Target, a thioredoxin family protein: MKIVKISAIWCGGCLVMNKVWENIKRNYPSIEIISLDFDMDSEEVEKYNVGEILPVTIFYKNDNEVKRINGEVKEQVLIDVIEELK
Starting design, an antibody Fv with a heavy chain (HC) and a light chain (LC): VH: QVQLVQSGAEVKKPGASVKVSCKASGYTFTLYAISWVRQAPGQGLEWMGVILLDGSTNYAQKLQGRVTMTTDTSTSTAYMELRSLRSDDTAVYYCARFEQFRLDVWGQGTTVTVSS VL: DIQMTQSPSSLSASVGDRVTITCRASEDIKRHLSWYQQKPGKAPKLLIYAASNLQTGVPSRFSGSGSGTDFTLTISSLQPEDFATYYCQQGGLIQTFGQGTKLEIK

Backbone model:
């Protein structure tokens, strides 16, 4: 399983989720998590066709996008998706 | 109510500096960036820059070297300082809250007049 | 920097008319475009965000469309309070405005 998360320095919801991602990384150390900045990594971010809302969290299984979450969510939402996709 | 309240009008001479304040209320100040926009008499809106959540800034290229944007999180206040004023800096200066690619809340504006 | 070009610079219209204002970005900005209304002596007011979403409290006669580089603001039936100047803006890290479109009473 691979997760791509896209954030920005101007994004308050992204800042709030920093603690959530610390907890996810600690509890799921085998999951590859790629962090991209919407502005600093703009060329790479282009490949993911980001919409109008940040942060964006994209879940991959076997190199295929299987789930996408737009916007700030509670930690349990991410946990539920991870457990479903295992 | 989400609100941005700016400091009062200023009259300055060429070569001086001006510092405009923007006091935020009704929301968590540290979770939103603040942009500054000015408008010369009879002209359109000119973006001046933005101060981001980590205190870093991005300024319009034409203002590089003359503008400084800061915040004071203890008072929920943003500041814009413009130095080495010229007569063509005469404008109304606005602060605006930046969120999700838009400026959703604007201050009332601060008129700055630069005259000999 | 991304350049934003509005068309027309000004137009005259009558109450009840349908009006269309366009905005072109110098590069692909996806749907990260906003429209603002400004009346004389007042701060700008957000009308449309994400190209087509109405801000809370904005009348449904306002609509926005487009993505990529070409965007349109439409007012389906002009009201007296709609005579103002309209600005588009791309909402990236560098936040560029169009030059404005002044909508006047014919």
């Amino acid at each position: 399983m691979k997760i791509v998360k896209i954030s920005a320095i101007w994004c308050g919801g992204c800042l709030v989720m920093n603690k959530v991602w610390e907890n996810i990384k600690r509890n799921y150390p085998s999951i590859e998590i790629i962090s991209l900045d919407f502005d600093m990594d703009s060329e790479e971010v282009e490949k993911y066709n980001v919409g109008e809302i940040l942060p964006v969290t994209i879940f991959y299984k076997n190199d295929n996008e299987v789930k996408r979450i737009n916007g700030e969510v509670k930690e349990q939402v991410l946990i539920d998706v991870i457990e479903e996709l295992k | 109510q989400v609100q941005l309240v700016q400091s009062g009008a200023e009259v300055k001479k060429p070569g001086a500096s001006v510092k405009v304040s923007c006091k935020a209320s009704g929301y968590t100040f540290t979770l939103y960036a603040i942009s500054w926009v000015r408008q010369a008499p009879g002209q359109g809106l000119e973006w001046m820059g933005v101060i981001l959540l980590d205190g870093s800034t991005n300024y319009a290229q034409k203002l590089q070297g003359r503008v400084t944007m800061t915040t004071d999180t203890s008072t929920s206040t943003a500041y814009m300082e413009l130095r080495s004023l010229r007569s063509d800096d005469t404008a109304v200066y606005y602060c605006a809250r930046f969120e999700q690619f838009r400026l959703d809340v604007w201050g009332q504006g601060t008129t700055v007049t630069v005259s000999s | 920097d991304i350049q934003m070009t509005q068309s027309p610079s000004s137009l005259s219209a009558s109450v009840g008319d349908r009006v269309t204002i366009t905005c072109r970005a110098s590069e692909d900005i996806k749907r990260h475009l906003s429209w603002y209304q400004q009346k004389p002596g007042k701060a700008p007011k957000l009308l449309i965000y994400a190209a087509s979403n109405l801000q809370t409290g904005v009348p449904s006669r306002f609509s926005g469309s487009g993505s990529g580089t070409d965007f349109t603001l439409t007012i389906s039936s002009l009201q007296p309070e709609d005579f103002a100047t309209y600005y588009c803006q791309q909402g990236g890290l560098i936040q560029t405005f169009g030059q404005g479109t002044k909508l006047e009473i014919k």

Residues are numbered sequentially along each chain. The binding site combines a greasy surface with several acidic groups. Ile9, Trp10, Cys11, Gly12, Leu15 and Val16 form one side of it, and Phe38, Asp39, Glu46 and the stretch from Asn49 to Leu54 form the other. Proteins of this family typically carry a redox-active Cys-X-X-Cys motif, here Cys11 to Cys14, so the antibody sits beside it.

In the starting design, HC covered the greasy side. HC Leu31 lay against Gly12, Leu15 and Val16, HC Leu52 and Leu53 covered Ile9 and Trp10, and HC Phe98 and Phe101 met Trp10. LC faced the acids, with LC Lys30 paired to Glu46 and LC Arg31 to Glu52. Every structure and every outcome below came from a structure prediction model; no assay was run, and whether any of these designs really binds is unknown.

The first design carried HC L53F. In the baseline, HC Leu53, in CDR-H2, packed on target Ile9, Trp10, Cys11 and Leu15. Computed binding went down sharply, so the baseline stood. The model gave no reliable placement for HC Phe53. A likely reason is size: a bulky aromatic ring may not fit where leucine did.

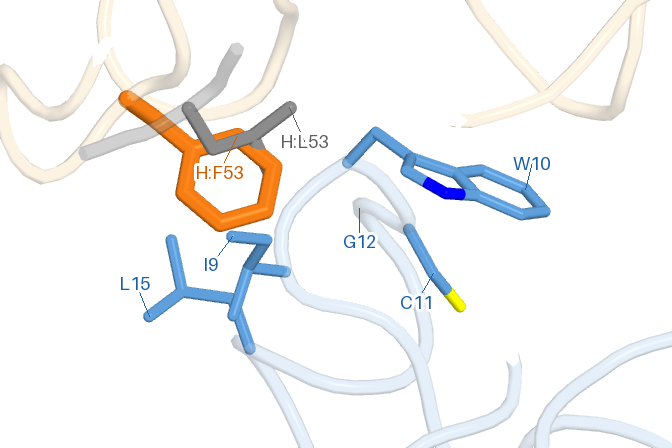
HC L53F near target Ile9, Trp10, Cys11, Gly12 and Leu15, with the old side chain in gray, the new one in orange and the target's residues in blue. Dashes in these pictures mark polar contacts in a single prediction; the discussion ignores those that don't recur across predictions.

The next design joined two changes in CDR-L1, LC R31L/H32R. LC Arg31 had made a salt bridge with target Glu52, while LC His32 packed on Phe38 and hydrogen-bonded to the backbone of Gly51. The modelled interface improved greatly, and both changes were carried forward. LC Leu31 kept only packing on Glu52. LC Arg32 still packed on Phe38, and its side chain now reached the backbone of both Val50 and Gly51. The longer, charged arginine probably suits this polar, acidic edge, though the two changes were not separated.

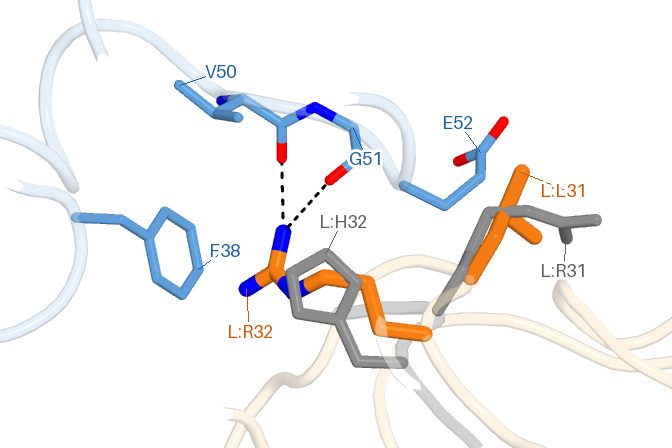
LC H32R and R31L near target Phe38, Val50, Gly51 and Glu52.

HC L52Q came next, made on the new baseline. HC Leu52, in CDR-H2, packed on target Ile9 and Trp10. Computed binding fell a long way, and leucine was kept. No dependable pose emerged for HC Gln52, so there are no contacts to explain the drop; one possibility is the cost of placing a polar amide against a greasy patch.

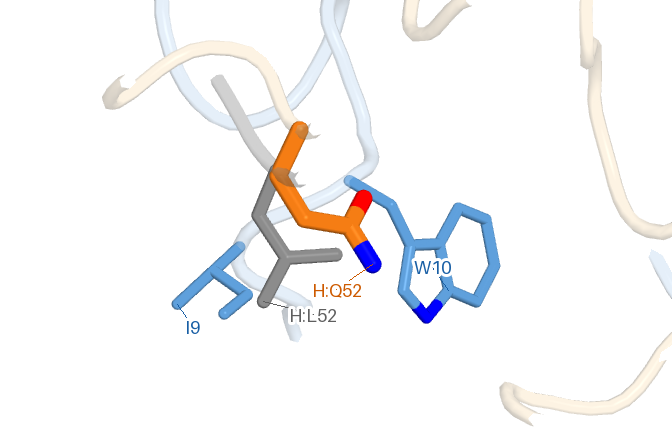
HC L52Q near target Ile9 and Trp10.

Three changes were then made together: HC L31I/D54F and LC K30F. HC Leu31 packed on target Gly12, Leu15 and Val16, and HC Asp54 on Ile9. LC Lys30 held a salt bridge with Glu46 and touched Asn49. The modelled interface deteriorated badly, and none of the three was kept. The complex was not placed with confidence. Losing the positive charge opposite Glu46 may have contributed, but the trio cannot be untangled.

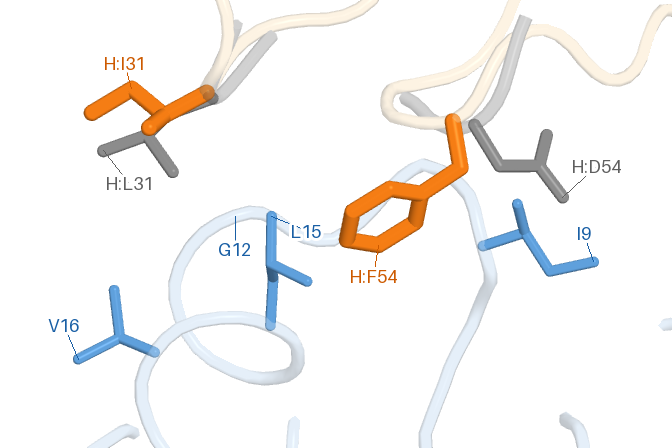
HC L31I and D54F, laid onto the earlier design's pose, near target Ile9, Gly12, Leu15 and Val16.

A single change in CDR-L3 followed, LC G92L. LC Gly92 had made only slight contact with target Trp10 and Asp39. Computed binding went up, and LC Leu92 joined the baseline. The new side chain packed on Phe38, and LC Arg32 gained a salt bridge with Glu52, although some nearby packing was lost. Glycine has no side chain to offer, so leucine probably helped by adding greasy contact.

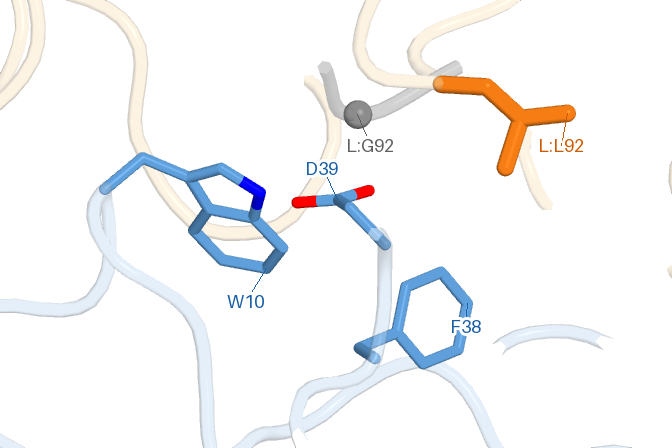
LC G92L near target Trp10, Phe38 and Asp39.

In CDR-H3, HC Q100K replaced a neutral amide with a positive charge. HC Gln100 packed on target Ile53 and Leu54, and its side chain hydrogen-bonded to the backbone of Leu54. The modelled interface deteriorated, and glutamine stayed. HC Lys100 lost all of those contacts and only grazed Trp10, while LC Ala50 no longer packed on Glu52. The loss of the amide's hydrogen bond is a plausible cause.

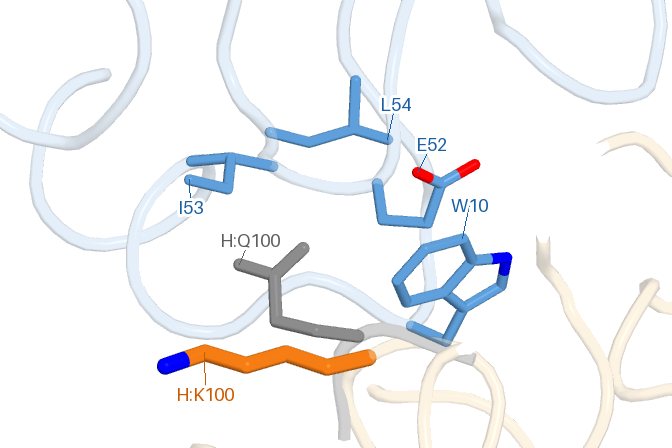
HC Q100K near target Trp10, Glu52, Ile53 and Leu54.

Another design paired HC F98I with LC L31K. HC Phe98 packed on target Trp10, and LC Leu31 on Glu52. Computed binding dropped steeply, and the baseline was unchanged. HC Ile98 held no lasting contact with the target, and LC Lys31 made little of Glu52 despite its opposite charge. HC Ala33 and HC Leu52 also came away from Trp10. Losing an aromatic ring beside Trp10 is the likelier cause, but the pair was not split.

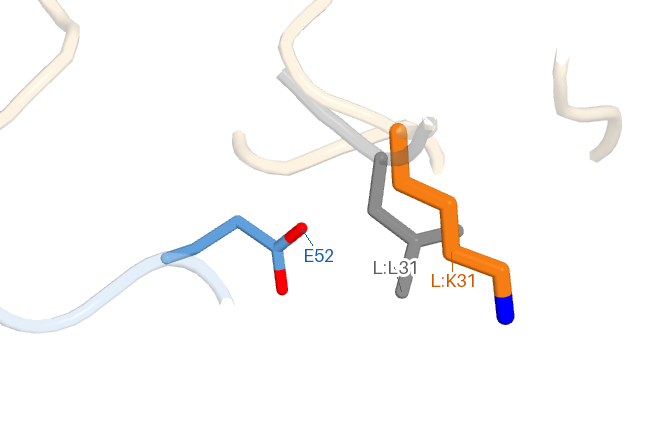
LC L31K near target Glu52.

Three changes were combined in HC L31M and LC L31Y/R32P. HC Leu31 packed on target Gly12, Leu15 and Val16, with a backbone-to-backbone hydrogen bond to Gly12. LC Leu31 packed on Glu52; LC Arg32 packed on Phe38, bonded to the backbone of Val50 and Gly51, and paired with Glu52. The modelled interface deteriorated severely, and all three were dropped. With the pose uncertain, no new contacts can be read. Proline can supply neither the charge nor the side-chain hydrogen bonds of arginine, which may be part of the reason.

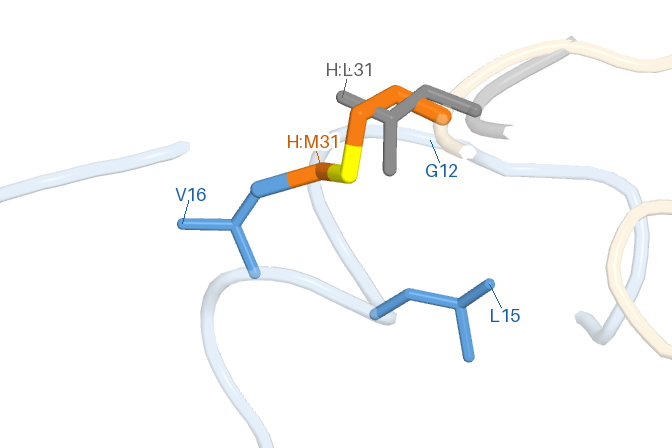
HC L31M near target Gly12, Leu15 and Val16.

The same arginine changed again in HC Q100V and LC R32N. HC Gln100 still packed on target Ile53 and Leu54 and bonded to the backbone of Leu54, and LC Arg32 had the contacts just described. Computed binding went far down, leaving the baseline in place. The model could not position this variant convincingly. Valine cannot form glutamine's side-chain hydrogen bond, and asparagine is shorter than arginine and uncharged; either loss could matter.

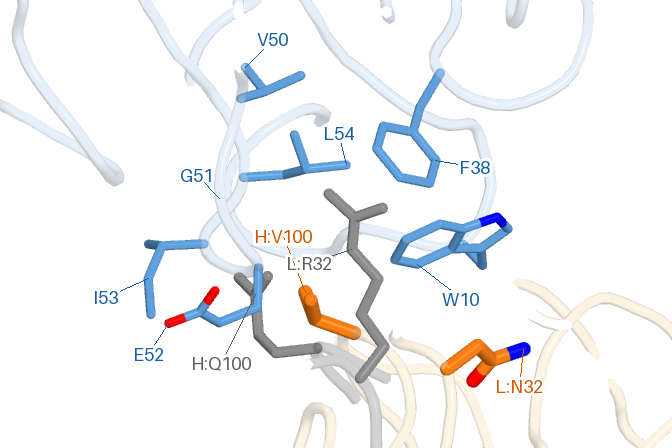
HC Q100V and LC R32N near target Trp10, Phe38, Val50, Gly51, Glu52, Ile53 and Leu54.

HC A33L enlarged a small residue in CDR-H1. HC Ala33 packed on target Trp10. The modelled interface became much poorer, and alanine remained. The predicted placement was too uncertain to interpret. Leucine's extra bulk may have been too much for the space beside Trp10.

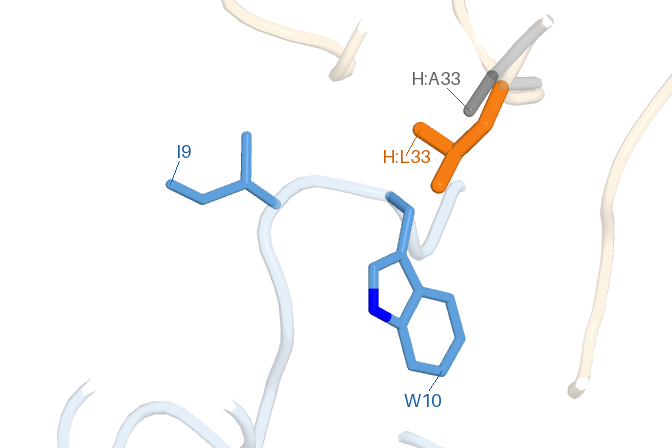
HC A33L, laid onto the earlier design's pose, near target Ile9 and Trp10.

Two CDR-H3 changes were tried together, HC F98Q/Q100Y. HC Phe98 packed on target Trp10; HC Gln100 packed on Ile53 and Leu54 and bonded to the backbone of Leu54. Computed binding went down heavily, so neither was adopted. Again there was no trustworthy pose. Replacing an aromatic residue with a polar amide beside Trp10 may have hurt, but tyrosine at 100 could equally be to blame.

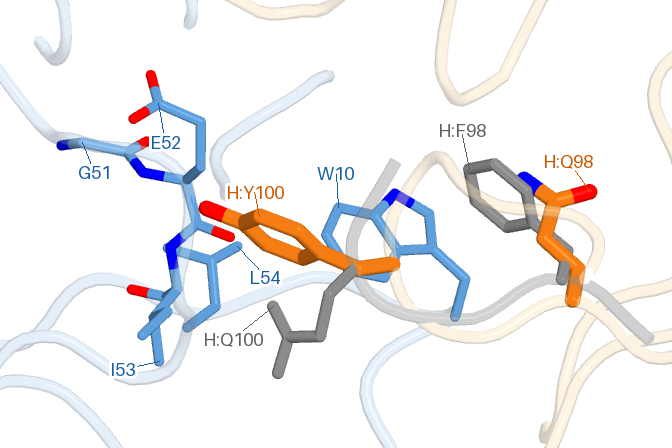
HC Q100Y and F98Q, laid onto the earlier design's pose, near target Trp10, Gly51, Glu52, Ile53 and Leu54.

HC L52Q then returned in company, as HC L52Q/N58L with LC L31R. HC Leu52 packed on target Ile9 and Trp10, HC Asn58 had no steady contact, and LC Leu31 packed on Glu52. This time the modelled interface improved, and all three changes entered the baseline. HC Gln52 kept its packing and added a side-chain hydrogen bond to the backbone of Trp10. LC Arg31 packed on Glu52 and bonded to it through its own backbone, while LC Arg32 lost its salt bridge there. HC Leu58 still touched nothing steadily. A positive charge near Glu52 is a reasonable contributor, but the gain belongs to the set.

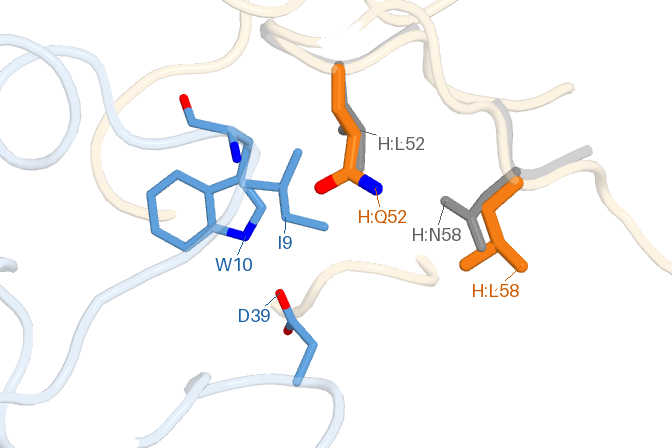
HC L52Q and N58L near target Ile9, Trp10 and Asp39.

HC L53F was retested on this new baseline. HC Leu53 packed on target Ile9, Trp10, Cys11 and Leu15 and shared a backbone-to-backbone hydrogen bond with Ile9. Computed binding again fell sharply, and leucine stayed. HC Phe53 was placed this time, still against Ile9, Trp10 and Leu15, but without the Cys11 contact or the Ile9 hydrogen bond. Phenylalanine's bulk probably disturbs the fit here.

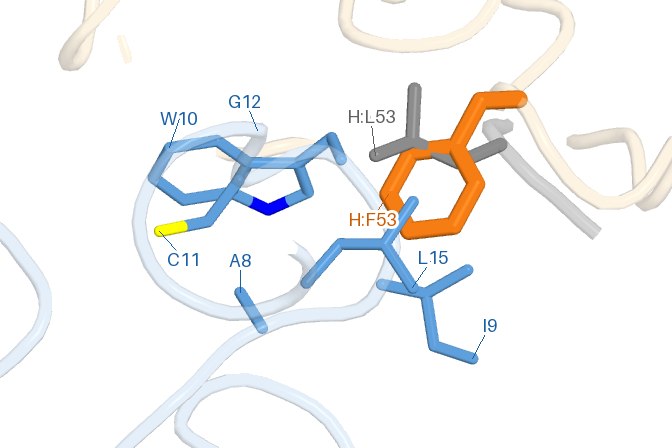
HC L53F near target Ala8, Ile9, Trp10, Cys11, Gly12 and Leu15.

HC A33V tested a smaller enlargement than leucine. HC Ala33 packed on target Trp10. Computed binding was essentially unchanged, and alanine was retained. HC Val33 also packed on Trp10, although HC Gln52 lost both its packing and its hydrogen bond there. Valine's modest size may explain why it was tolerated; the contacts do not show what offset the losses.

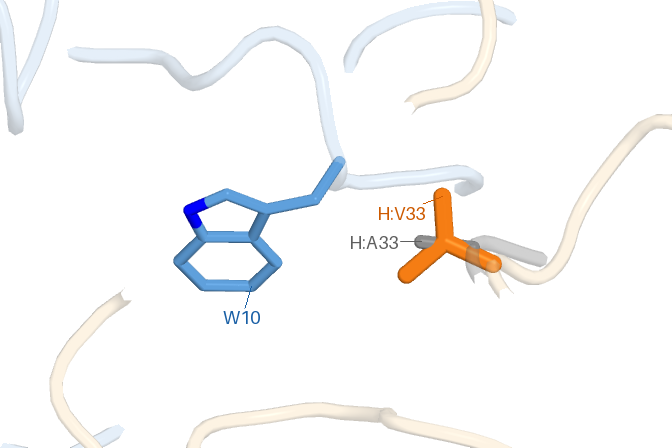
HC A33V near target Trp10.

LC L93G removed a side chain from CDR-L3. LC Leu93 packed on target Trp10 and Asp39. The modelled interface deteriorated markedly, and leucine was kept. LC Gly93 made no steady contact, and HC Gln52 lost its hydrogen bond to the backbone of Trp10. The simplest reading is that the greasy side chain was needed.

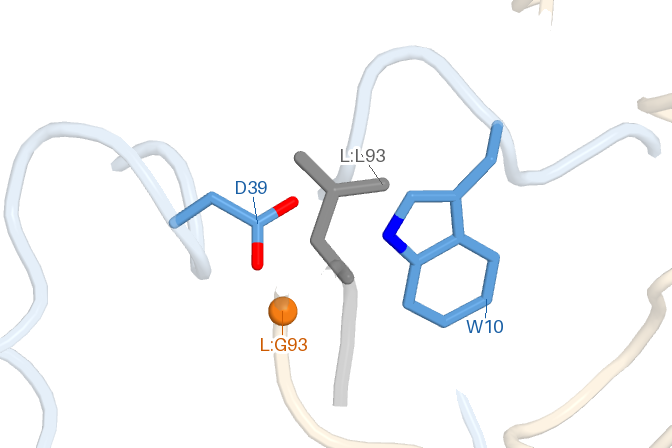
LC L93G near target Trp10 and Asp39.

Three further changes were grouped as HC S56N/F98L and LC L93T. HC Ser56 scarcely met target Ile9, HC Phe98 packed on Trp10, and LC Leu93 packed on Trp10 and Asp39. Computed binding went down by a wide margin, and the baseline held. No firm pose was found. Trading an aromatic ring for leucine and a leucine for smaller, more polar threonine could both weaken the cover over Trp10, but their shares are unknown.

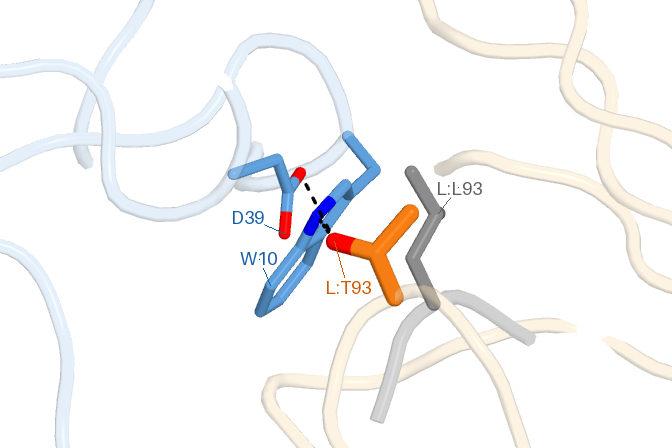
LC L93T near target Trp10 and Asp39.

The last design was HC L31I/Q52H. HC Leu31 packed on target Gly12, Leu15 and Val16; HC Gln52 packed on Ile9 and Trp10 and bonded to the backbone of Trp10. The modelled interface was much worse, and neither change was kept. The model did not commit to a pose. Isoleucine's different branching may fit poorly, but histidine changed at the same time.

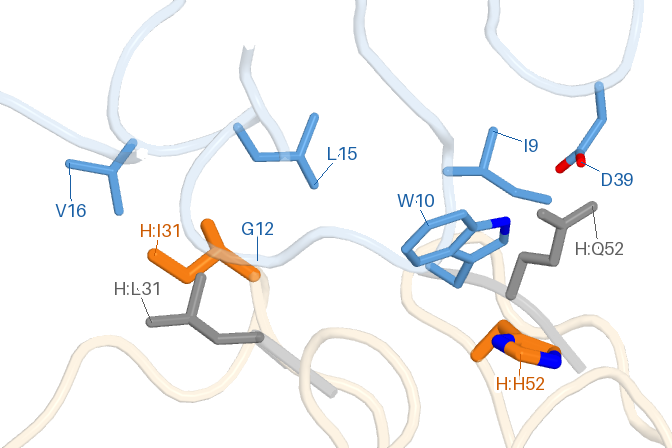
HC L31I and Q52H near target Ile9, Trp10, Gly12, Leu15, Val16 and Asp39.

The best design overall was therefore the one that brought in HC L52Q/N58L and LC L31R, on top of LC H32R and LC G92L. Its computed binding was far above the start, and LC Arg31 was back to its original identity.

Final design: VH: QVQLVQSGAEVKKPGASVKVSCKASGYTFTLYAISWVRQAPGQGLEWMGVIQLDGSTLYAQKLQGRVTMTTDTSTSTAYMELRSLRSDDTAVYYCARFEQFRLDVWGQGTTVTVSS VL: DIQMTQSPSSLSASVGDRVTITCRASEDIKRRLSWYQQKPGKAPKLLIYAASNLQTGVPSRFSGSGSGTDFTLTISSLQPEDFATYYCQQGLLIQTFGQGTKLEIK

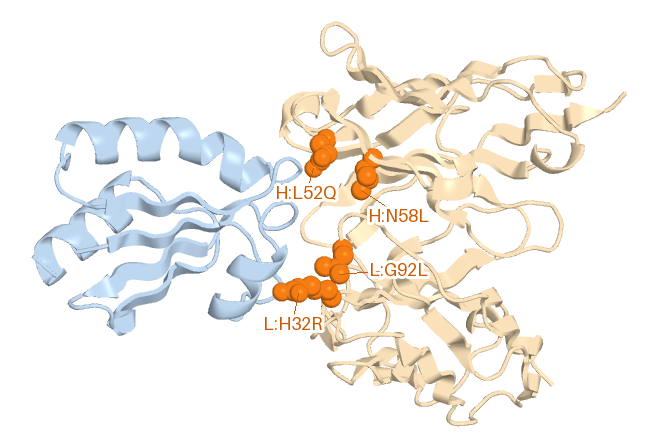
The whole final complex, with the target in pale blue, the binder in pale orange and the side chains that differ from the start as orange spheres.

The predictions favor a binder that covers Trp10 closely and meets the acidic edge with positive charge. HC 53 wants leucine; phenylalanine lost twice on its own. HC 33 should stay small: alanine and valine were equivalent, leucine far worse. LC 93 needs a greasy side chain, since glycine alone was costly, and LC 92 gained from leucine over Phe38. HC 100 favors glutamine beside Ile53 and Leu54; lysine alone was worse, and valine and tyrosine failed only in combinations.

Other lessons are less certain. HC 98 probably wants phenylalanine against Trp10, and HC 31 leucine against Leu15 and Val16, but their replacements were always tested with other changes. LC 32 appears to favor arginine near Phe38, Val50 and Gly51. LC 31 worked with arginine or leucine in different settings, and LC Lys30 is worth keeping opposite Glu46, though its one replacement came in a group. HC 52 depends on context: glutamine failed alone on an earlier baseline, yet belonged to the best set. What to avoid is extra bulk at HC 33 or 53, and the loss of greasy cover at LC 93.